How does a small helical protein grip a surface that is oily in some places and charged in others? The target here, a bacteriocin immunity protein from Clostridium, posed that problem with helices that carried aromatic and aliphatic side chains alongside lysine, arginine and aspartate.

Target sequence: MKREKISIEEQAELLLNEFKEMYEPKNKIIDEIILKEQNNLSKGEIPQVVLKHVVVAIYRVVFIEKVTVGDSAYKLLQRMDKLSRSNGWLPFGIVNPF

Starting minibinder, 71 residues: SSQEEPDVMFALDMFLGDVDKSGLDVDRALRLFIDFYVELTGLSREEVEKIVKRHERKIRRRIREFLRENQ

Computed backbone of the complex, before any changes:
């Protein structure tokens, strides 16, 4: 494994785990979203799709259910969104050969 | 605060990451963002328009910056 680079799957796993640990206050709905998408990732779902689903679902919980997650965890959510668009694979099938 | 307004700027970042820049100007991007934000949040268009209006200067500035980045 190269020291400077880990796979997008590994990066997605790390972000999901870090968010689950860091967000406060703990919320069962958010935990269920994270566990479902961690399971999808372990089953081989495309990491970018998994991350996009997490970001959209948690954004809705935060703003519809009026749940806070804390600033650090919120920044992790933004990093998940950015990673969901990485490597030229867009959520809606656009491939960038660059 | 017991009632926090949706982070419209985060949603804007999500939108701009996926939008087609071809022929896009600030006014068109704003209209497309409103459509996106309605779908994202499930809020009524009227509610979304109120949120956007409260943040309109910041939103328009971010869109202008985004459009210039590829020039």
């Amino acid at each position: 494994m190269k020291r400077e680079k880990i796979s997008i799957e590994e990066q997605a796993e790390l972000l999901l785990n870090e968010f689950k640990e860091m967000y406060e206050p703990k919320n069962k709905i958010i935990d269920e979203i994270i566990l479902k998408e961690q399971n999808n990732l372990s089953k081989g779902e495309i990491p970018q799709v998994v991350l996009k689903h997490v970001v959209v679902a948690i954004y809705r919980v935060v703003f519809i259910e009026k749940v806070t997650v804390g600033d650090s965890a919120y920044k992790l959510l933004q990093r998940m969104d950015k990673l969901s668009r990485s490597n030229g694979w867009l959520p809606f099938g656009i491939v960038n050969p660059f | 605060s017991s009632q926090e307004e949706p982070d419209v700027m985060f949603a804007l970042d999500m939108f701009l990451g996926d939008v087609d820049k071809s022929g896009l100007d600030v006014d068109r991007a704003l209209r497309l963002f409103i459509d996106f934000y309605v779908e994202l949040t499930g809020l009524s268009r009227e509610e979304v328009e109120k949120i956007v209006k409260r943040h309109e200067r910041k939103i328009r500035r971010r869109i202008r910056e985004f459009l210039r980045e590829n020039q």

The structures, like the effect of every swap, were computed rather than measured. Each round began from the best design so far, called the reference.

Round 1 combined D7N and F10Y in the binder's first helix. Asp7 had touched the target's Phe63 and made hydrogen bonds to Tyr74 and, through backbone, Tyr59. Binder Phe10 had rested against target Tyr59, Tyr74, Leu77, Gln78 and Asp81. The result was a large predicted loss. The variant could not be placed reliably, and neither swap could be blamed alone.

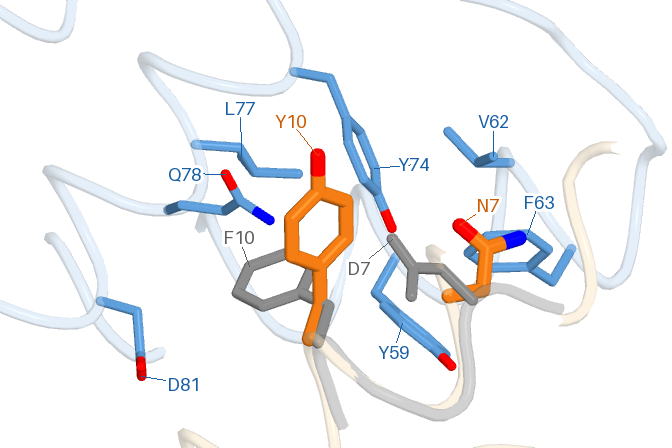
D7N and F10Y laid onto the earlier pose, with old side chains in gray, new ones in orange, and target residues including Tyr59, Phe63 and Tyr74 in blue. Here and below, any dashes link polar atoms that lie close in one sampled model; a bond that most other predictions lack is treated as absent in the text.

Round 2 tried D7W, replacing the same aspartate beside target Tyr59, Phe63 and Tyr74. The calculation strongly favored it, and it became the reference. Trp7 gave up the hydrogen bond to Tyr74, kept the backbone bond, and spread across target Tyr59, Val62, Phe63, Val69, Tyr74 and Leu77. A broad indole ring probably suited this mostly nonpolar patch better than a carboxylate, which is costly to take out of water.

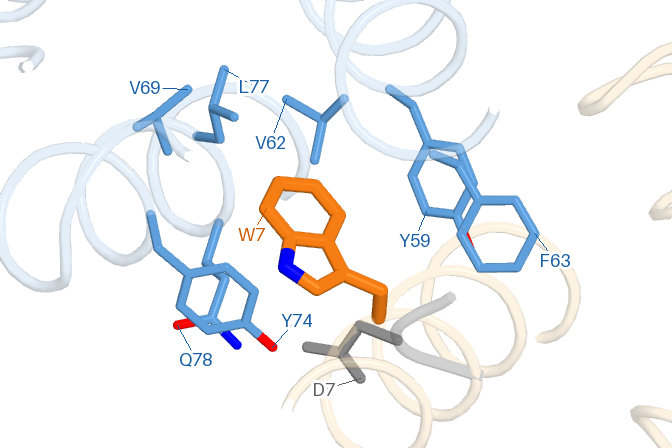
D7W among target Tyr59, Val62, Phe63, Val69, Tyr74 and Leu77.

Round 3 paired M14Y with L40W. Met14, on the binder's first helix, had touched target Val55, Tyr59 and Asp81. Leu40, on its second, had lain against target Val56 and Tyr59, with a backbone hydrogen bond to Arg60. This variant was expected to be a much weaker binder. No dependable pose emerged, perhaps because one or both rings were too bulky.

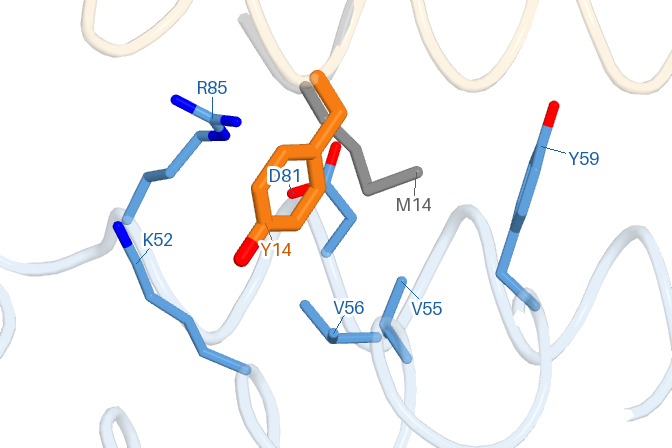
M14Y near target Val55, Tyr59 and Asp81.

In round 4, M14K alone replaced the methionine that met target Val55, Tyr59 and Asp81. It was heavily disfavored, and the binder's placement was uncertain. Lysine might have paired with Asp81, but burying its charge beside Val55 and Tyr59 plausibly cost more.

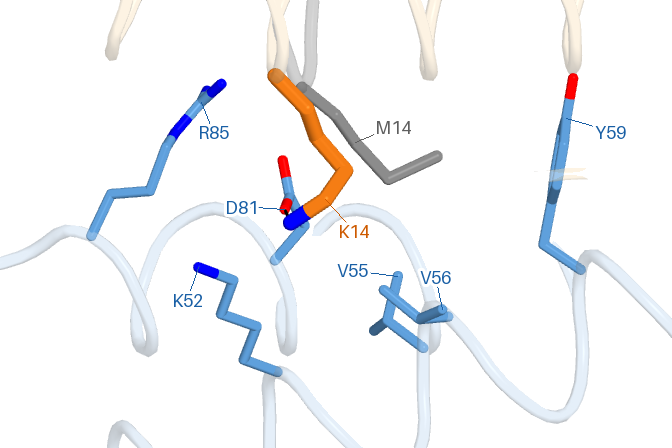
M14K with target Lys52, Val55, Tyr59, Asp81 and Arg85.

Round 5, F10W, enlarged the binder ring that sat among target Tyr59, Tyr74, Leu77, Gln78 and Asp81. A predicted loss followed. Trp10 kept those neighbors and added target Val55, while binder Thr41 reached target Tyr59. The contacts did not explain the loss, though the larger ring may have fitted less comfortably.

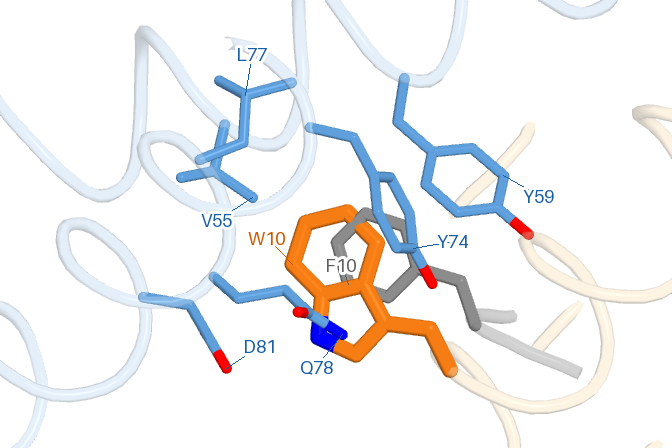
F10W amid target Val55, Tyr59, Tyr74, Leu77, Gln78 and Asp81.

Round 6 made Y37I in the binder's second helix and L43V in the following loop. Tyr37 had hydrogen-bonded to target Tyr59 and leaned on both it and Phe63, which Leu43 also touched. The calculation strongly disfavored the pair. Val43 still reached Phe63, but Ile37 had no lasting contact, and binder Glu39 lost its backbone bond to target Arg60. Removing the ring was a likely cause, though that swap was not isolated.

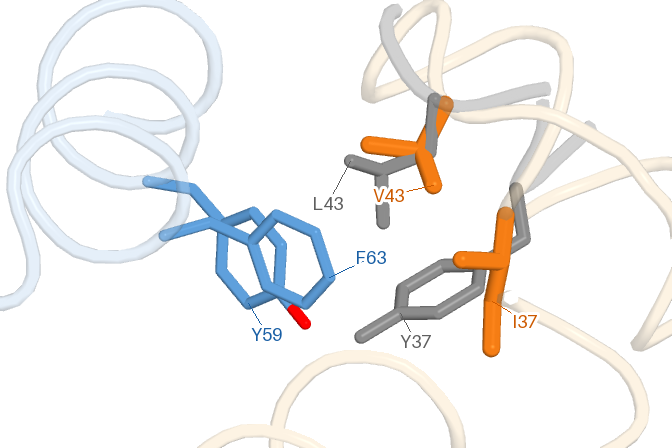
Y37I and L43V beside target Tyr59 and Phe63.

Round 7 used M14A to trim the side chain that had spanned target Val55, Tyr59 and Asp81. The predicted loss was large. Ala14 only grazed target Asp81 and Arg85, suggesting that methionine had filled space a methyl group could not.

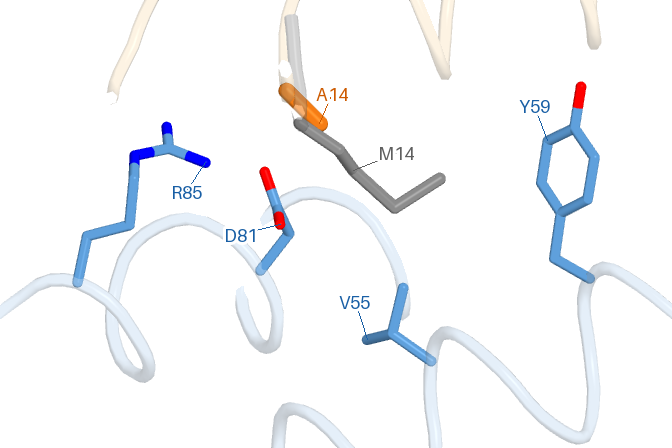
M14A with target Val55, Tyr59, Asp81 and Arg85.

Round 8 brought P6R and D20E. Pro6, in the binder's first helix, had touched target Tyr74 and shared a backbone hydrogen bond with it, while Asp20, in a binder loop, had no regular partner on the target. The variant was expected to be a stronger binder, and both swaps entered the reference. Arg6 kept the Tyr74 contacts and added a salt bridge to target Asp71, while Glu20 stayed uninvolved. Binder Phe10 slipped off target Asp81, and binder Met14 off target Tyr59. The new ion pair or the removal of a helix-constraining proline could have helped, but the swaps were not separated.

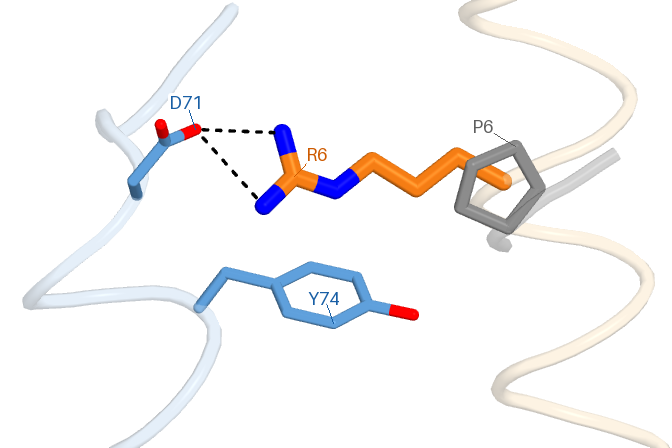
P6R next to target Asp71 and Tyr74.

Round 9, W7D, put aspartate back where tryptophan had covered target Tyr59, Val62, Phe63, Val69, Tyr74 and Leu77. Predicted binding fell sharply. Asp7 offered only hydrogen bonds, to Tyr59 and Tyr74. Binder Met14 traded target Val55 for Tyr59, and binder Tyr37 and Leu40 lost target Phe63 and Val56, respectively. The tryptophan apparently helped seat both helices.

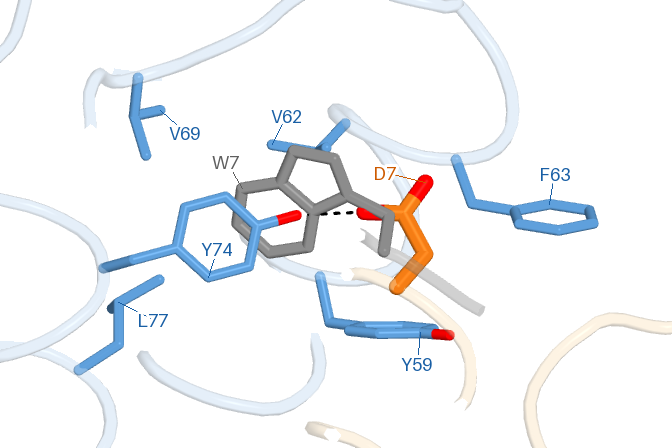
W7D facing target Tyr59, Val62, Phe63, Val69, Tyr74 and Leu77.

In round 10, R6V replaced the arginine that touched target Tyr74 and paired with Asp71. The prediction was essentially unchanged, and the reference kept Arg6. Val6 preserved the Tyr74 packing and backbone bond without the salt bridge, so that ion pair was probably not the source of the predicted gain in round 8.

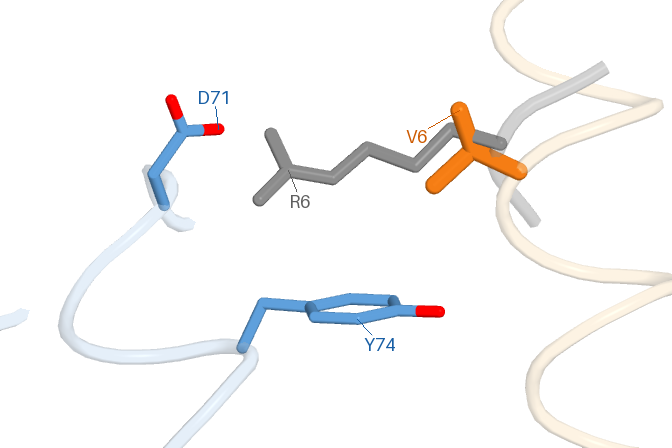
R6V alongside target Asp71 and Tyr74.

Round 11, Y37F, took the hydroxyl off the binder ring that had hydrogen-bonded to target Tyr59 and pressed against it and Phe63. This gave a predicted gain and a new reference. Phe37 held both aromatic neighbors without the hydrogen bond, and binder Val8 now reached target Phe63. The ring seemed to be the useful part, and the hydroxyl's bond may not have repaid the cost of shedding water.

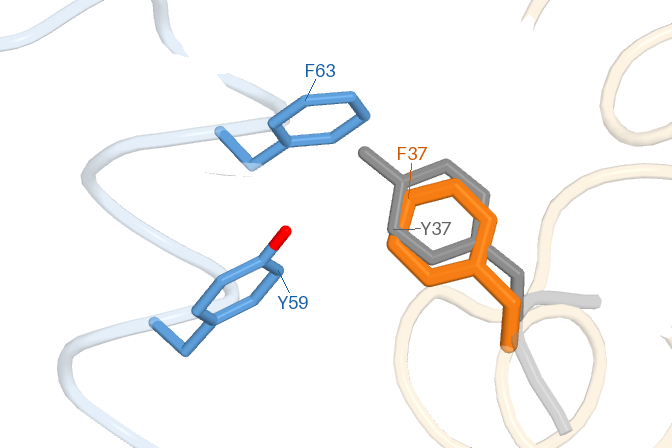
Y37F against target Tyr59 and Phe63.

Round 12 joined A11I and D13E on the binder's first helix. Ala11 had sat against target Tyr59, and Asp13 had just brushed target Asp81 and Arg85. A much weaker binder was expected, and no trustworthy arrangement was found. Isoleucine may have crowded Tyr59, although a role for Glu13 could not be excluded.

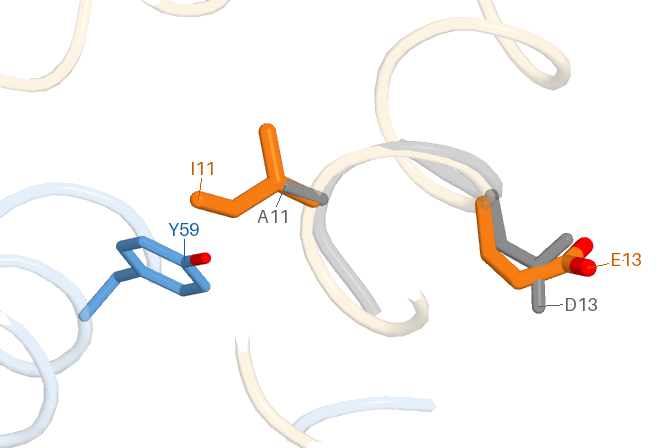
A11I and D13E laid onto the earlier pose, with target Tyr59.

Round 13 made F10Y alone, adding a hydroxyl to the ring now surrounded by target Val55, Tyr59, Tyr74, Leu77 and Gln78. The calculation disfavored it by a wide margin. The binder shifted, leaving Tyr10 touching only Tyr74. Binder Phe37 lost target Tyr59, binder Asp18 lost its salt bridge to target Lys52, and binder Met14 moved from target Val55 to Tyr59. A new backbone bond from binder Thr41 to target Arg60 did not compensate. The pocket likely had little room for a polar tip.

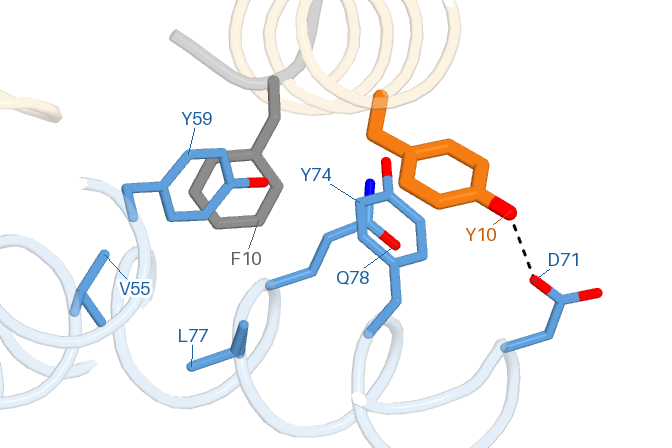
F10Y among target Val55, Tyr59, Tyr74, Leu77 and Gln78.

Round 14, V19Q, changed a binder loop residue that had only skimmed target Phe92. It came out about level in the calculation and was not kept. Gln19 found no consistent partner, while binder Asp18 lost its bridge to target Lys52 and settled against Arg85. This edge of the interface appeared forgiving.

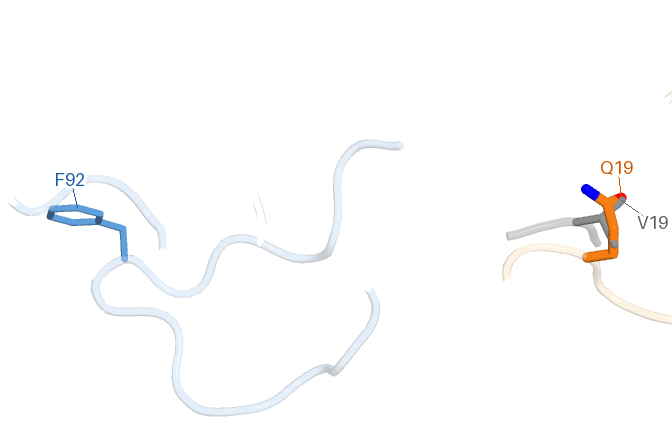
V19Q near target Phe92.

Round 15 combined Q3P and D18N at opposite ends of the binder's first helix. Gln3 had faint contact with target Val62, Val67 and Thr68, and Asp18 had formed salt bridges with target Lys52 and Arg85. Neither a gain nor a loss was predicted, so the reference stood. Pro3 made no lasting contact, and Asn18 lay against target Arg85 and Pro91. The lost bridges may have been worth little, as is common when water competes for the charges.

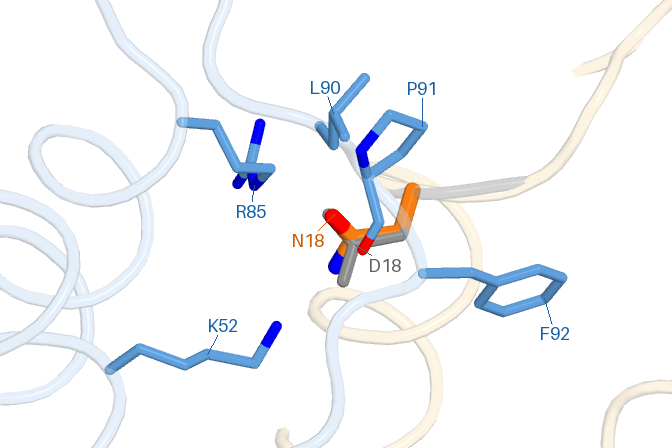
D18N with target Lys52, Arg85 and Pro91.

In round 16, E4Y replaced a glutamate in the binder's first helix that had rested on target Phe63. The variant was expected to be a weaker binder. Tyr4 touched the same residue, while target Asp81 exchanged binder Met14 for Phe10, and Met14 regained target Tyr59. These small rearrangements offered no clear explanation.

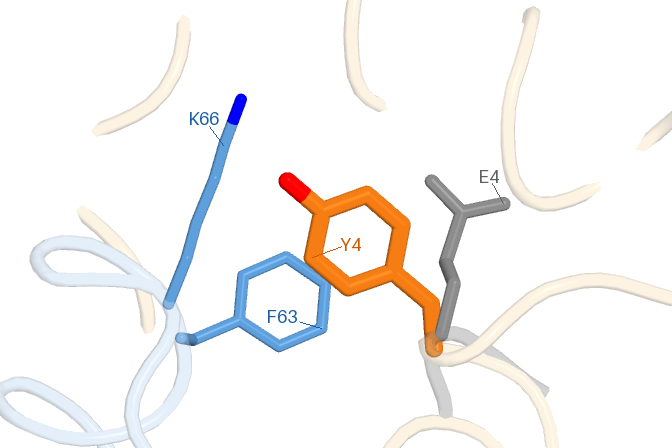
E4Y beside target Phe63 and Lys66.

Round 17 paired D13T with L40E. Binder Asp13 had been at the fringe of target Asp81 and Arg85, while binder Leu40 had covered target Val56 and Tyr59 and made its backbone bond to Arg60. A large predicted loss resulted, with no reliable pose. Putting a carboxylate on nonpolar surface was the likelier problem, though the pairing left that open.

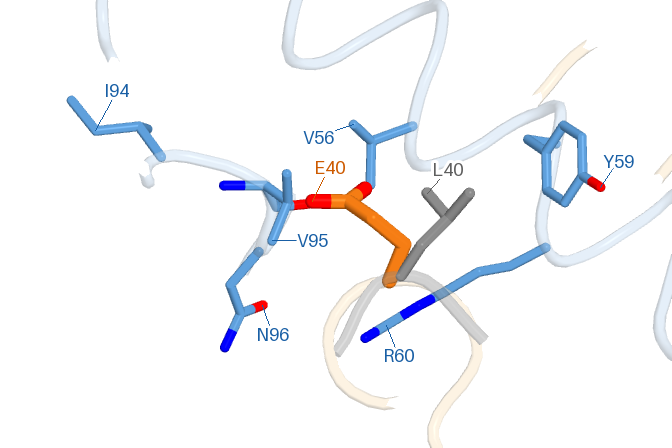
L40E laid onto the earlier pose, near target Val56, Tyr59 and Arg60.

Round 18, F10L, put a smaller aliphatic side chain where the ring had met target Val55, Tyr59, Tyr74, Leu77 and Gln78. It was strongly disfavored by the calculation. Leu10 no longer reached Val55 or Leu77, although binder Leu43 picked up target Phe63. Together with the tyrosine and tryptophan results, this suggested a pocket closely matched to phenylalanine.

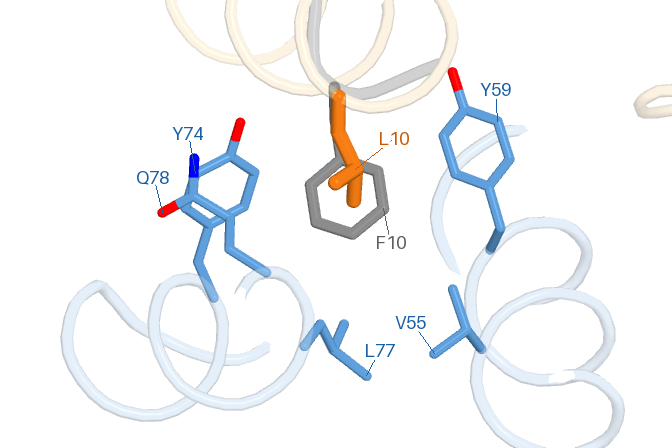
F10L amid target Val55, Tyr59, Tyr74, Leu77 and Gln78.

Round 19 combined M14K and L40I. Binder Met14 had touched target Val55 and Asp81, and binder Leu40 had engaged target Val56, Tyr59 and Arg60. Far weaker binding was predicted, and the binder could not be positioned with confidence. Lysine alone had been heavily disfavored in round 4, so this said little about isoleucine.

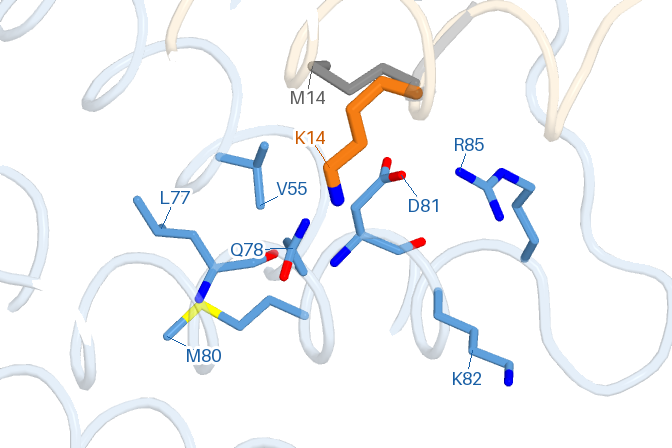
M14K laid onto the earlier pose, with target Val55, Asp81 and Arg85.

The best design was therefore the reference from round 11, carrying P6R, D7W, D20E and Y37F. Its interface was modelled with confidence, and it was expected to be a much stronger binder than the start.

Final sequence: SSQEERWVMFALDMFLGDVEKSGLDVDRALRLFIDFFVELTGLSREEVEKIVKRHERKIRRRIREFLRENQ

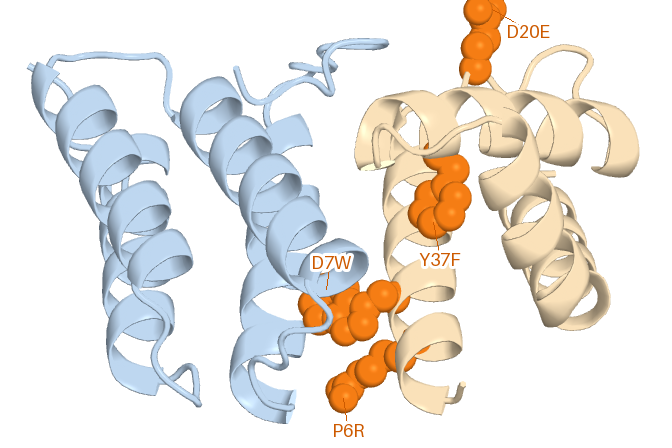
The final complex, with the target in pale blue, the binder in pale orange, and side chains that differ from the start as orange spheres.

Against this target, the predictions favored closely fitted nonpolar side chains around its Tyr59, Phe63 and Tyr74. On the binder's first helix, that meant a broad tryptophan at position 7, phenylalanine at 10 and a long, uncharged methionine at 14. On the second, it meant an aromatic ring without a hydroxyl at 37. A small alanine at 11 and a leucine at 40 also looked worth keeping, though that evidence came only from paired swaps. The outlying salt bridges from binder positions 6 and 18 appeared dispensable. The predictions argued against aspartate at 7, a charged or very short side chain at 14, tyrosine at 4, and a larger, smaller or more polar replacement for Phe10.